Mutating a nanobody against a DUF3887 protein

The target was a DUF3887 domain-containing protein from Alphaproteobacteria.

Target sequence: MENNFGKLGANQIEALQKAQPIVDAILKAQDDGDYDTFCSYFEGALKQNITKDDFHKNQQNIENSMGKVIKTHFVTSLKRAGLVGLVYKCKFSKSDDDFMVTITFNDNSDPLMATGIWIS

Starting nanobody, numbered sequentially along the chain: EVQLVESGGGLVQPGGSLRLSCAASGFTFSSYYMSWVRQAPGKGLEWIGRIKNEEFTNYNPSLKSLVTISRDNSKNTLYLQMNSLRAEDTATYYCARDSAIMAYSVYDFFEFLDYWGQGTTVTVSS

In silico complex, binder last:
């Protein structure tokens, strides 16, 4: 049996089952503006790439324009060398638009650590 | 059609300063984050930073002390101010349109840069 997703598992279903609680926690931390909890799910270098003040400003901008996440629907996975991406279609409470959220993970870390998140 | 045209590159002495410009057309400039990226000879791409407005500007931490990104939405122009230039800052500099609303990453990850200029070359040499 081939482990196509590294430590996330042999297939997309296993990868999603392992990552989904972390995805949910990351999104909740973003919604809550909880910088320390948010960063705790990422590899340690993330704090070098975003300050607490910038994180809070970004959270306020999203909350004011789009609201908070109310629905998360998995769309697909992406494979990169050393990384697995999970792509979601999300609804935010103040908008009728669909938004794409992509979260990437190191495919060989234990515990499982995220490496990036994008909203578009 | 989306077009991005960089200008302002050239030869500069170490310790000097240079301001690069990126003229944008074909889209609602003020609605998008814009990024600067560079590539030194023989090296990979290095993300410099992005801007929506002064409150929402993010920099590559290793370059933050060197650069300032700004924009003038009335002129559809993105700027990169570089100071205290060193030989290692010799590179081709690109502007790019950034379709992400929010992005945090441990690695340089360029998937959301959907349109790129052709670049302008900066050479830092005595």
């Amino acid at each position: 049996m081939e482990n196509n997703f590294g430590k996330l598992g042999a297939n997309q279903i296993e990868a999603l089952q392992k990552a989904q609680p972390i995805v949910d926690a990351i999104l909740k931390a973003q919604d809550d503006g909880d910088y320390d909890t948010f960063c705790s799910y990422f590899e340690g270098a993330l704090k070098q790439n975003i300050t607490k003040d910038d994180f809070h400003k970004n959270q306020q901008n999203i909350e004011n324009s789009m609201g908070k996440v109310i629905k998360t629907h998995f769309v697909t996975s992406l494979k990169r060398a050393g990384l697995v991406g999970l792509v979601y279609k999300c609804k935010f409470s103040k908008s009728d638009d669909d938004f794409m959220v992509t979260i990437t993970f190191n495919d060989n870390s234990d515990p499982l650590m995220a490496t990036g998140i994008w909203i578009s | 059609e989306v077009q991005l045209v960089e200008s302002g590159g050239g030869l500069v002495q170490p310790g000097g300063s240079l301001r690069l410009s990126c003229a944008a057309s074909g889209f609602t400039f003020s609605s998008y984050y814009m990024s600067w990226v560079r590539q030194a000879p023989g090296k990979g791409l290095e993300w410099i930073g992005r801007i929506k407005n002064e409150e929402f500007t993010n920099y590559n931490p290793s370059l933050k002390s060197l650069v300032t990104i700004s924009r003038d939405n009335s002129k559809n122009t993105l700027y990169l101010q570089m100071n205290s230039l060193r030989a290692e800052d010799t590179a081709t500099y690109y502007c790019a349109r950034d379709s992400a609303i929010m992005a945090y990453s441990v690695y340089d990850f360029f998937e959301f840069l959907d349109y790129w200029g052709q670049g302008t070359t900066v050479t830092v040499s005595s």

Structures and effects on binding were all computed rather than measured, with each verdict resting on how a predicted interface was rated.

Round 1. Phe109Tyr, in the binder's CDR3, left predicted binding unchanged. Phenylalanine had rested against target Trp118, and tyrosine kept that contact while also touching and hydrogen bonding to target Arg80. The added bond brought no evident benefit, and the starting nanobody remained the parent sequence.

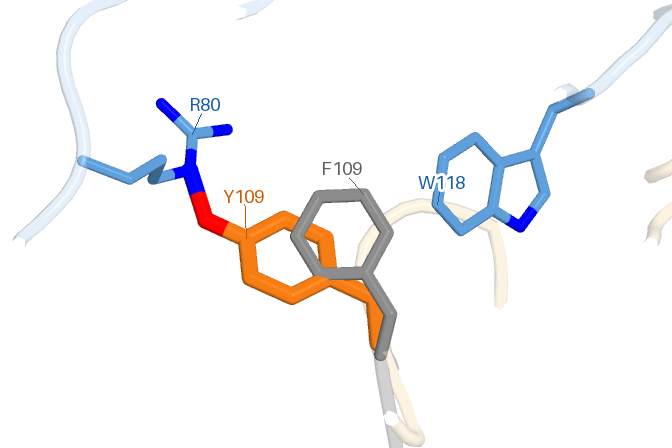
Phe109Tyr beside target Arg80 and Trp118, with the old side chain in gray, the new one in orange and target residues in blue. Throughout, dashed lines are the polar contacts of just the one model drawn; the text counts only contacts that most of the models share.

Round 2. Met102Val, also in CDR3, scored level with the parent sequence and was not kept. The shorter side chain lost target Ile117 but retained Ile62 and Ile119, along with the backbone hydrogen bond to Ile119. A smaller hydrophobic residue apparently sufficed here.

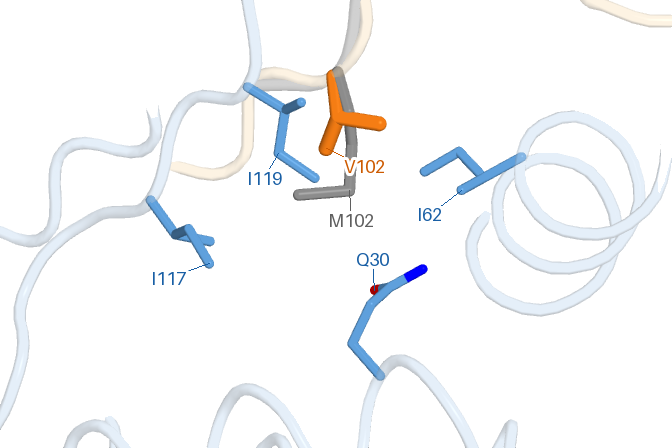
Met102Val with target Gln30, Ile62, Ile117 and Ile119.

Round 3. With Ile101Leu in CDR3, the modelled interaction held steady. Like isoleucine, leucine lay against target Phe99, Ile119 and Ser120 and paired its backbone with Ile119. It also reached target Met66, and binder Ser105 gained a hydrogen bond to the backbone of target Thr115, but the parent sequence stayed as it was.

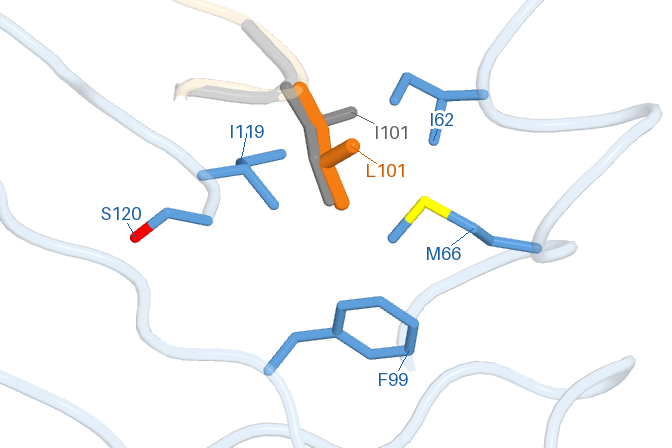
Ile101Leu among target Met66, Phe99, Ile119 and Ser120.

Round 4. Ile101Tyr made no appreciable difference to predicted binding and was set aside. The aromatic ring kept isoleucine's partners and added target Met66, with the backbone bond intact. The position seemed to have room for extra bulk without rewarding it.

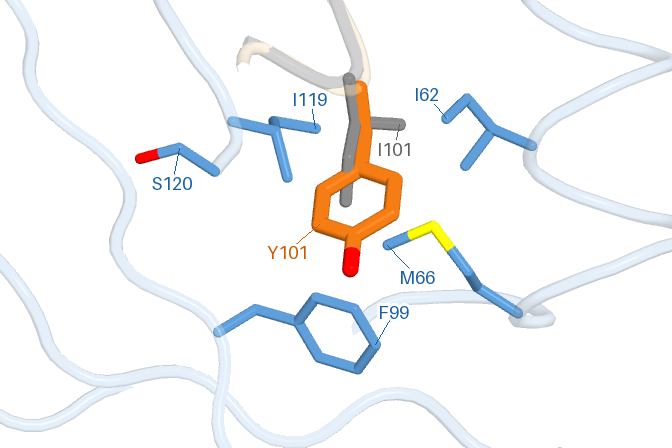
Ile101Tyr among target Met66, Phe99, Ile119 and Ser120.

Round 5. Tyr104Glu, in CDR3, reduced predicted binding and was discarded. Tyrosine had nestled against target Phe38, Ile50, Phe55, Asn58 and Ile117, hydrogen bonding to Asn58 and, through its backbone, to Ile117. The variant could not be placed reliably on the target, but a carboxylate would plausibly be costly in such a hydrophobic pocket.

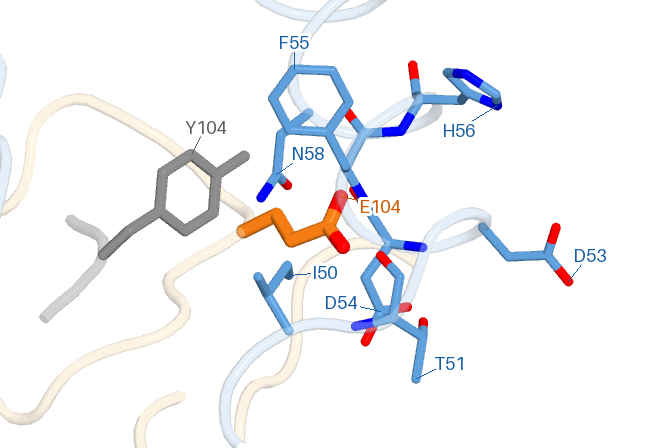
Tyr104Glu laid onto the earlier design's pose, near target Ile50, Asp54, Phe55 and Asn58.

Round 6. Phe109Gly gave an equivalent predicted binder and was not adopted. Removing the ring ended the contact with target Trp118, and glycine found no consistent partner. This suggested that the side chain contributed little in the starting nanobody.

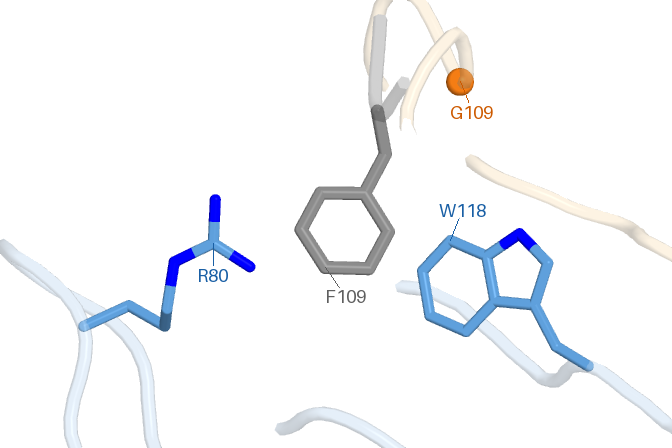
Phe109Gly beside target Arg80 and Trp118.

Round 7. Tyr104Arg was predicted to destabilize the complex and was dropped. No dependable binding geometry emerged to compare with tyrosine's contacts around target Phe38, Ile50 and Ile117. Since both charges had now fared poorly, the likely problem was burying a charge of either sign.

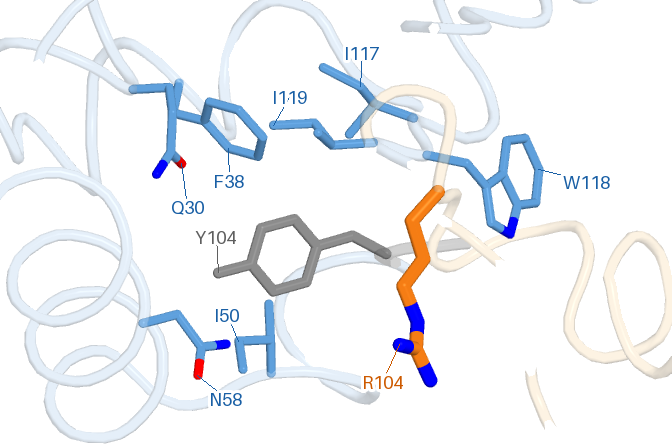
Tyr104Arg laid onto the earlier design's pose, near target Phe38, Ile50, Asn58 and Ile117.

Round 8. Predicted binding was unchanged by Ile101Val, so isoleucine stayed. Valine gave up target Phe99 and Ser120, picked up Met66, and preserved both the packing and the backbone bond with Ile119. Every residue tried here shared that bond, which may have mattered more than side-chain size.

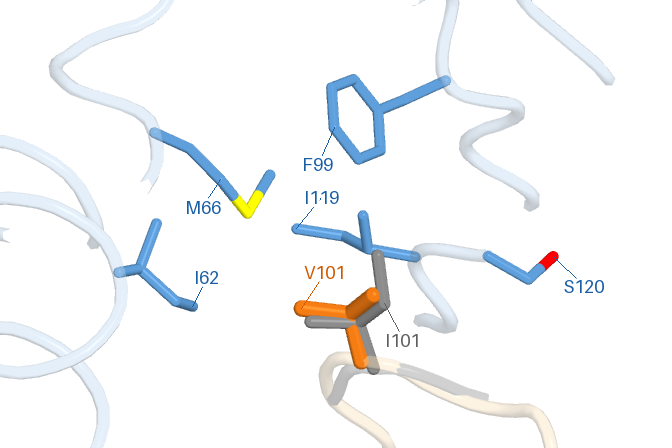
Ile101Val among target Met66, Phe99, Ile119 and Ser120.

Round 9. Ala100Trp, in CDR3, scored below the parent sequence and was rejected. Alanine had only grazed target Trp118, Ile119 and Ser120, and the variant's placement was uncertain. The large indole may have crowded the loop where it ran alongside this target strand.

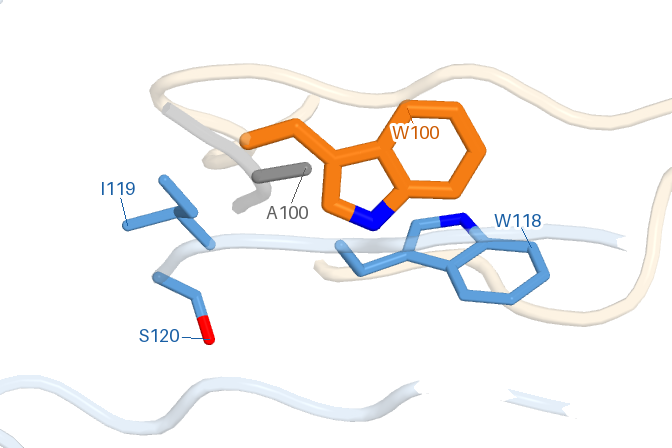
Ala100Trp next to target Trp118, Ile119 and Ser120.

Round 10. Asn58Phe, in the binder's CDR2, made the modelled interaction stronger. Asparagine had scarcely reached target Asp54, whereas phenylalanine settled against target Leu46, Asn49 and Ile50. Elsewhere, binder Phe56 moved from target Asn61 to Asp54, binder Glu55 came close to that same acidic residue, and binder Ser105 and Val106 lost hydrogen bonds to the target. Covering the largely nonpolar patch probably outweighed those costs, and the variant became the parent sequence.

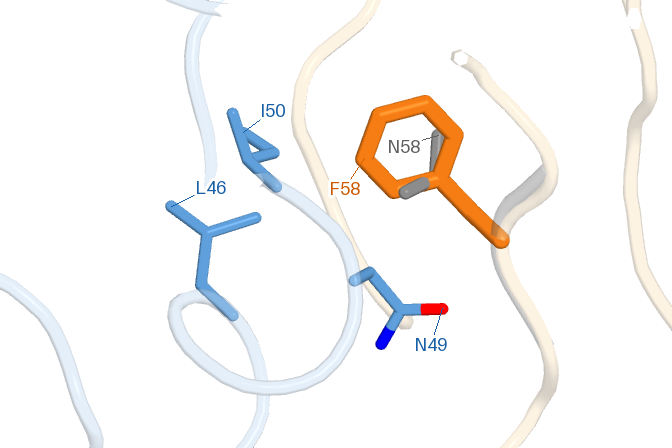
Asn58Phe with target Leu46, Asn49 and Ile50, the old binder laid onto the new pose.

Round 11. Ala103Met, in CDR3, scored on a par with the new parent sequence and was not retained. Methionine touched target Trp118, just as alanine had. Some CDR2 contacts shifted, separating binder Glu55 from target Asp54, but the longer side chain itself found no new partner.

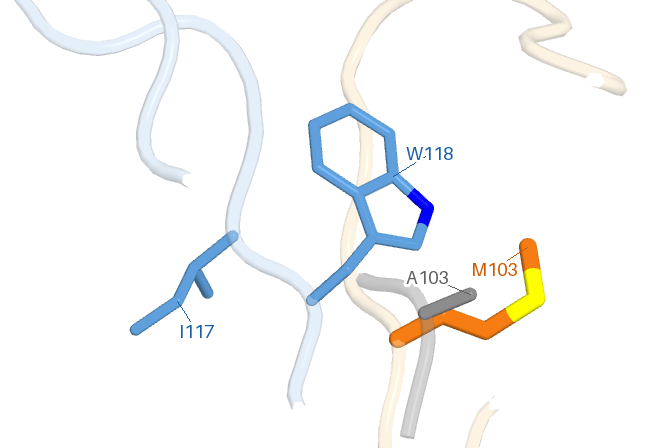
Ala103Met beside target Ile117 and Trp118.

Round 12. Tyr104Val improved predicted binding and was carried forward. Valine kept target Phe38, Leu46 and Ile117 and the backbone bond to Ile117, while giving up target Ile50, Phe55 and Asn58, including the hydrogen bond to the last. Lost contacts did not explain a gain. One possibility was that a compact, β-branched residue suited the strand pairing, with binder Phe58 already covering target Ile50.

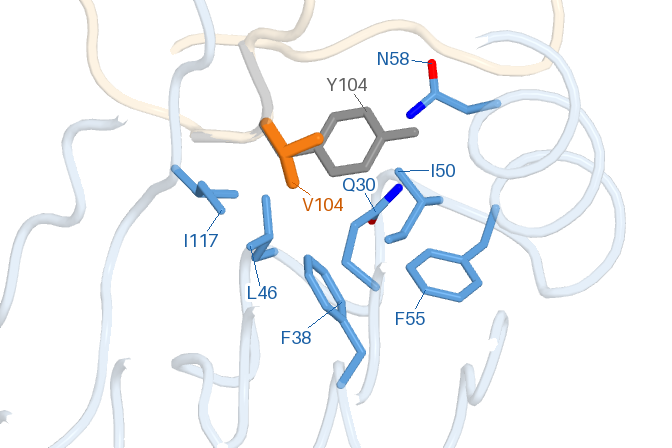
Tyr104Val among target Phe38, Leu46, Ile50, Phe55, Asn58 and Ile117.

Round 13. After Tyr107Asn in CDR3, the modelled interaction was about as strong as before, and tyrosine stayed. Packing against target Leu83 and Thr115 gave way to a hydrogen bond with Thr115. Binder Tyr59, Pro61 and Lys64 gained contacts while Phe58, Ile101 and Met102 lost some, so the changes may have balanced out.

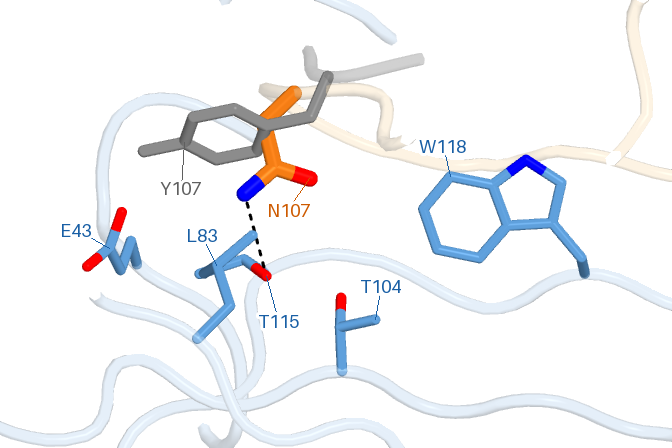
Tyr107Asn near target Glu43, Leu83 and Thr115.

Round 14. Ala100Asn produced a far poorer predicted binder and was discarded. Alanine had sat at the fringe of target Trp118, Ile119 and Ser120, and the variant yielded no trustworthy arrangement of the complex. With both a polar and an aromatic replacement disfavored, the loop probably needed a very small residue here.

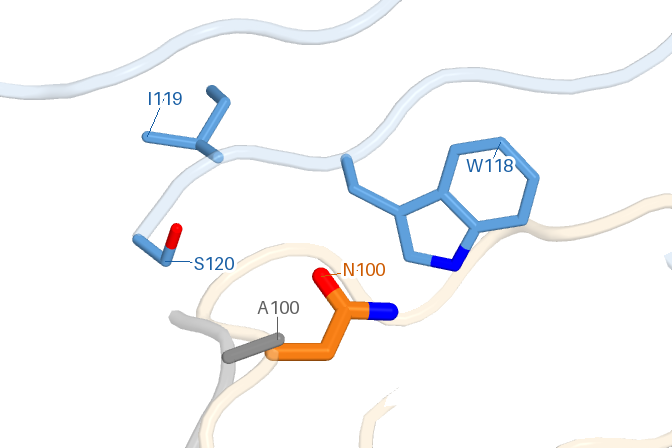
Ala100Asn next to target Trp118, Ile119 and Ser120.

Round 15. Phe109Tyr, now made on a parent sequence carrying Asn58Phe + Tyr104Val, sharply reduced predicted binding and was rejected. Tyrosine kept phenylalanine's contacts with target Arg80, Leu83 and Trp118 and added target Thr104, but lacked the Arg80 hydrogen bond seen in round 1. Binder Phe58 also lost target Leu46. These small shifts hardly accounted for so large a drop, but the result showed that a mutation tolerated in one background could be costly in another.

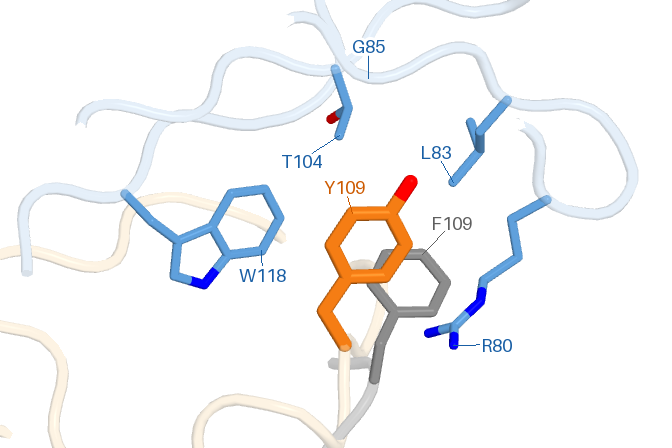
Phe109Tyr with target Arg80, Leu83, Thr104 and Trp118.

Round 16. Met102Leu was predicted to stabilize the complex and entered the parent sequence. Leucine held on to target Ile62 and Ile119 and the backbone bond, but no longer reached Gln30 or Ile117, and binder Glu55 lost a salt bridge to target Lys57. Valine had made the same contacts without benefit in the starting background, so contacts alone did not explain the gain. Leucine may have filled the space better than valine while being less flexible than methionine.

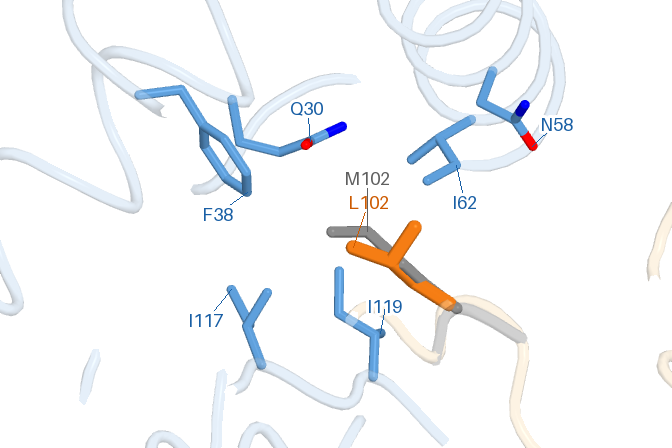
Met102Leu with target Gln30, Ile62, Ile117 and Ile119.

Round 17. The modelled interaction became much weaker with Tyr107Thr, which was dropped. Tyrosine had leaned on target Leu83 and Thr115, whereas threonine only brushed Leu83 and Trp118, and binder Phe109 also lost hold of Leu83. Unlike asparagine in round 13, threonine offered no hydrogen bond in exchange for the ring, which may explain the difference, although the parent sequence had also changed.

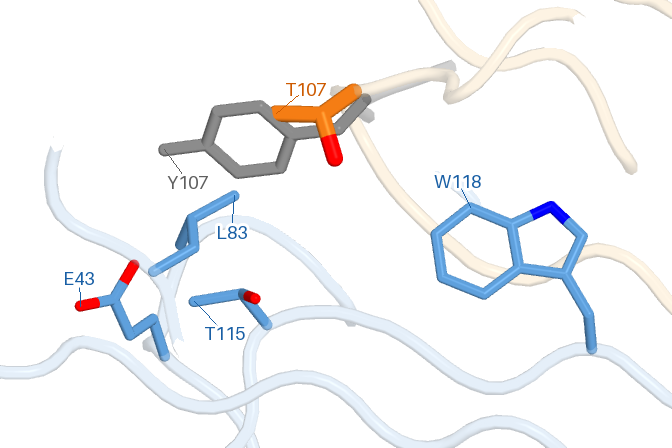
Tyr107Thr near target Glu43, Leu83, Thr115 and Trp118.

Round 18. Val104Tyr, restoring the original residue, scored below the parent sequence, so valine remained. Tyrosine regained target Ile50, Phe55 and Asn58, including the hydrogen bond to Asn58. As in round 12, the residue with the wider reach was the less favored, for reasons the contacts did not reveal.

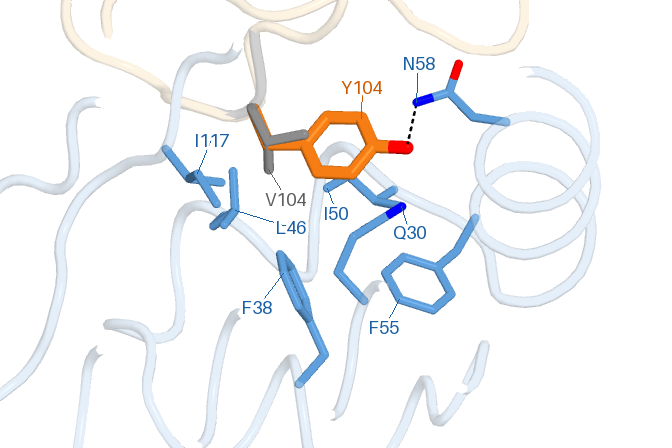
Val104Tyr among target Phe38, Leu46, Ile50, Phe55, Asn58 and Ile117.

The best design was the one from round 16, carrying Asn58Phe + Met102Leu + Tyr104Val. It was a far better predicted binder than the starting nanobody, and its interface was modelled with moderate confidence.

Final sequence: EVQLVESGGGLVQPGGSLRLSCAASGFTFSSYYMSWVRQAPGKGLEWIGRIKNEEFTFYNPSLKSLVTISRDNSKNTLYLQMNSLRAEDTATYYCARDSAILAVSVYDFFEFLDYWGQGTTVTVSS

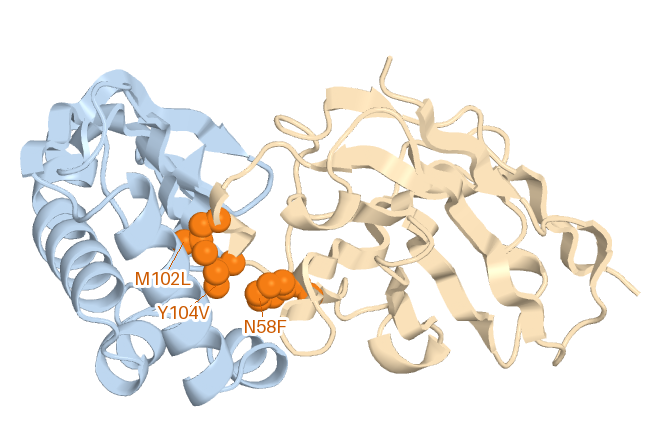
The final complex, with the target in pale blue, the binder in pale orange and the side chains of Asn58Phe + Met102Leu + Tyr104Val as orange spheres.

For this target, the predictions favored a CDR3 that paired its backbone with target Ile117 and Ile119 and placed moderately sized hydrophobic side chains alongside. That meant leucine at binder position 102, against target Ile62 and Ile119, and valine at binder position 104, against target Phe38, Leu46 and Ile117. They also favored phenylalanine at CDR2 position 58, covering target Leu46, Asn49 and Ile50. Binder position 101 accepted several hydrophobic shapes, and 103 took alanine or methionine.

Around this core, binder Tyr107 and Phe109 covered target Leu83 and were the safest choices, although earlier backgrounds tolerated substitutes. Binder Glu111 formed a salt bridge with target Arg80, and binder Phe112 lay against target Met100 and Trp118, but neither was tested by mutation. In the binder, the predictions argued against a charge at 104, a residue larger than alanine at 100, threonine at 107, and tyrosine at 109 once Phe58 and Val104 were in place.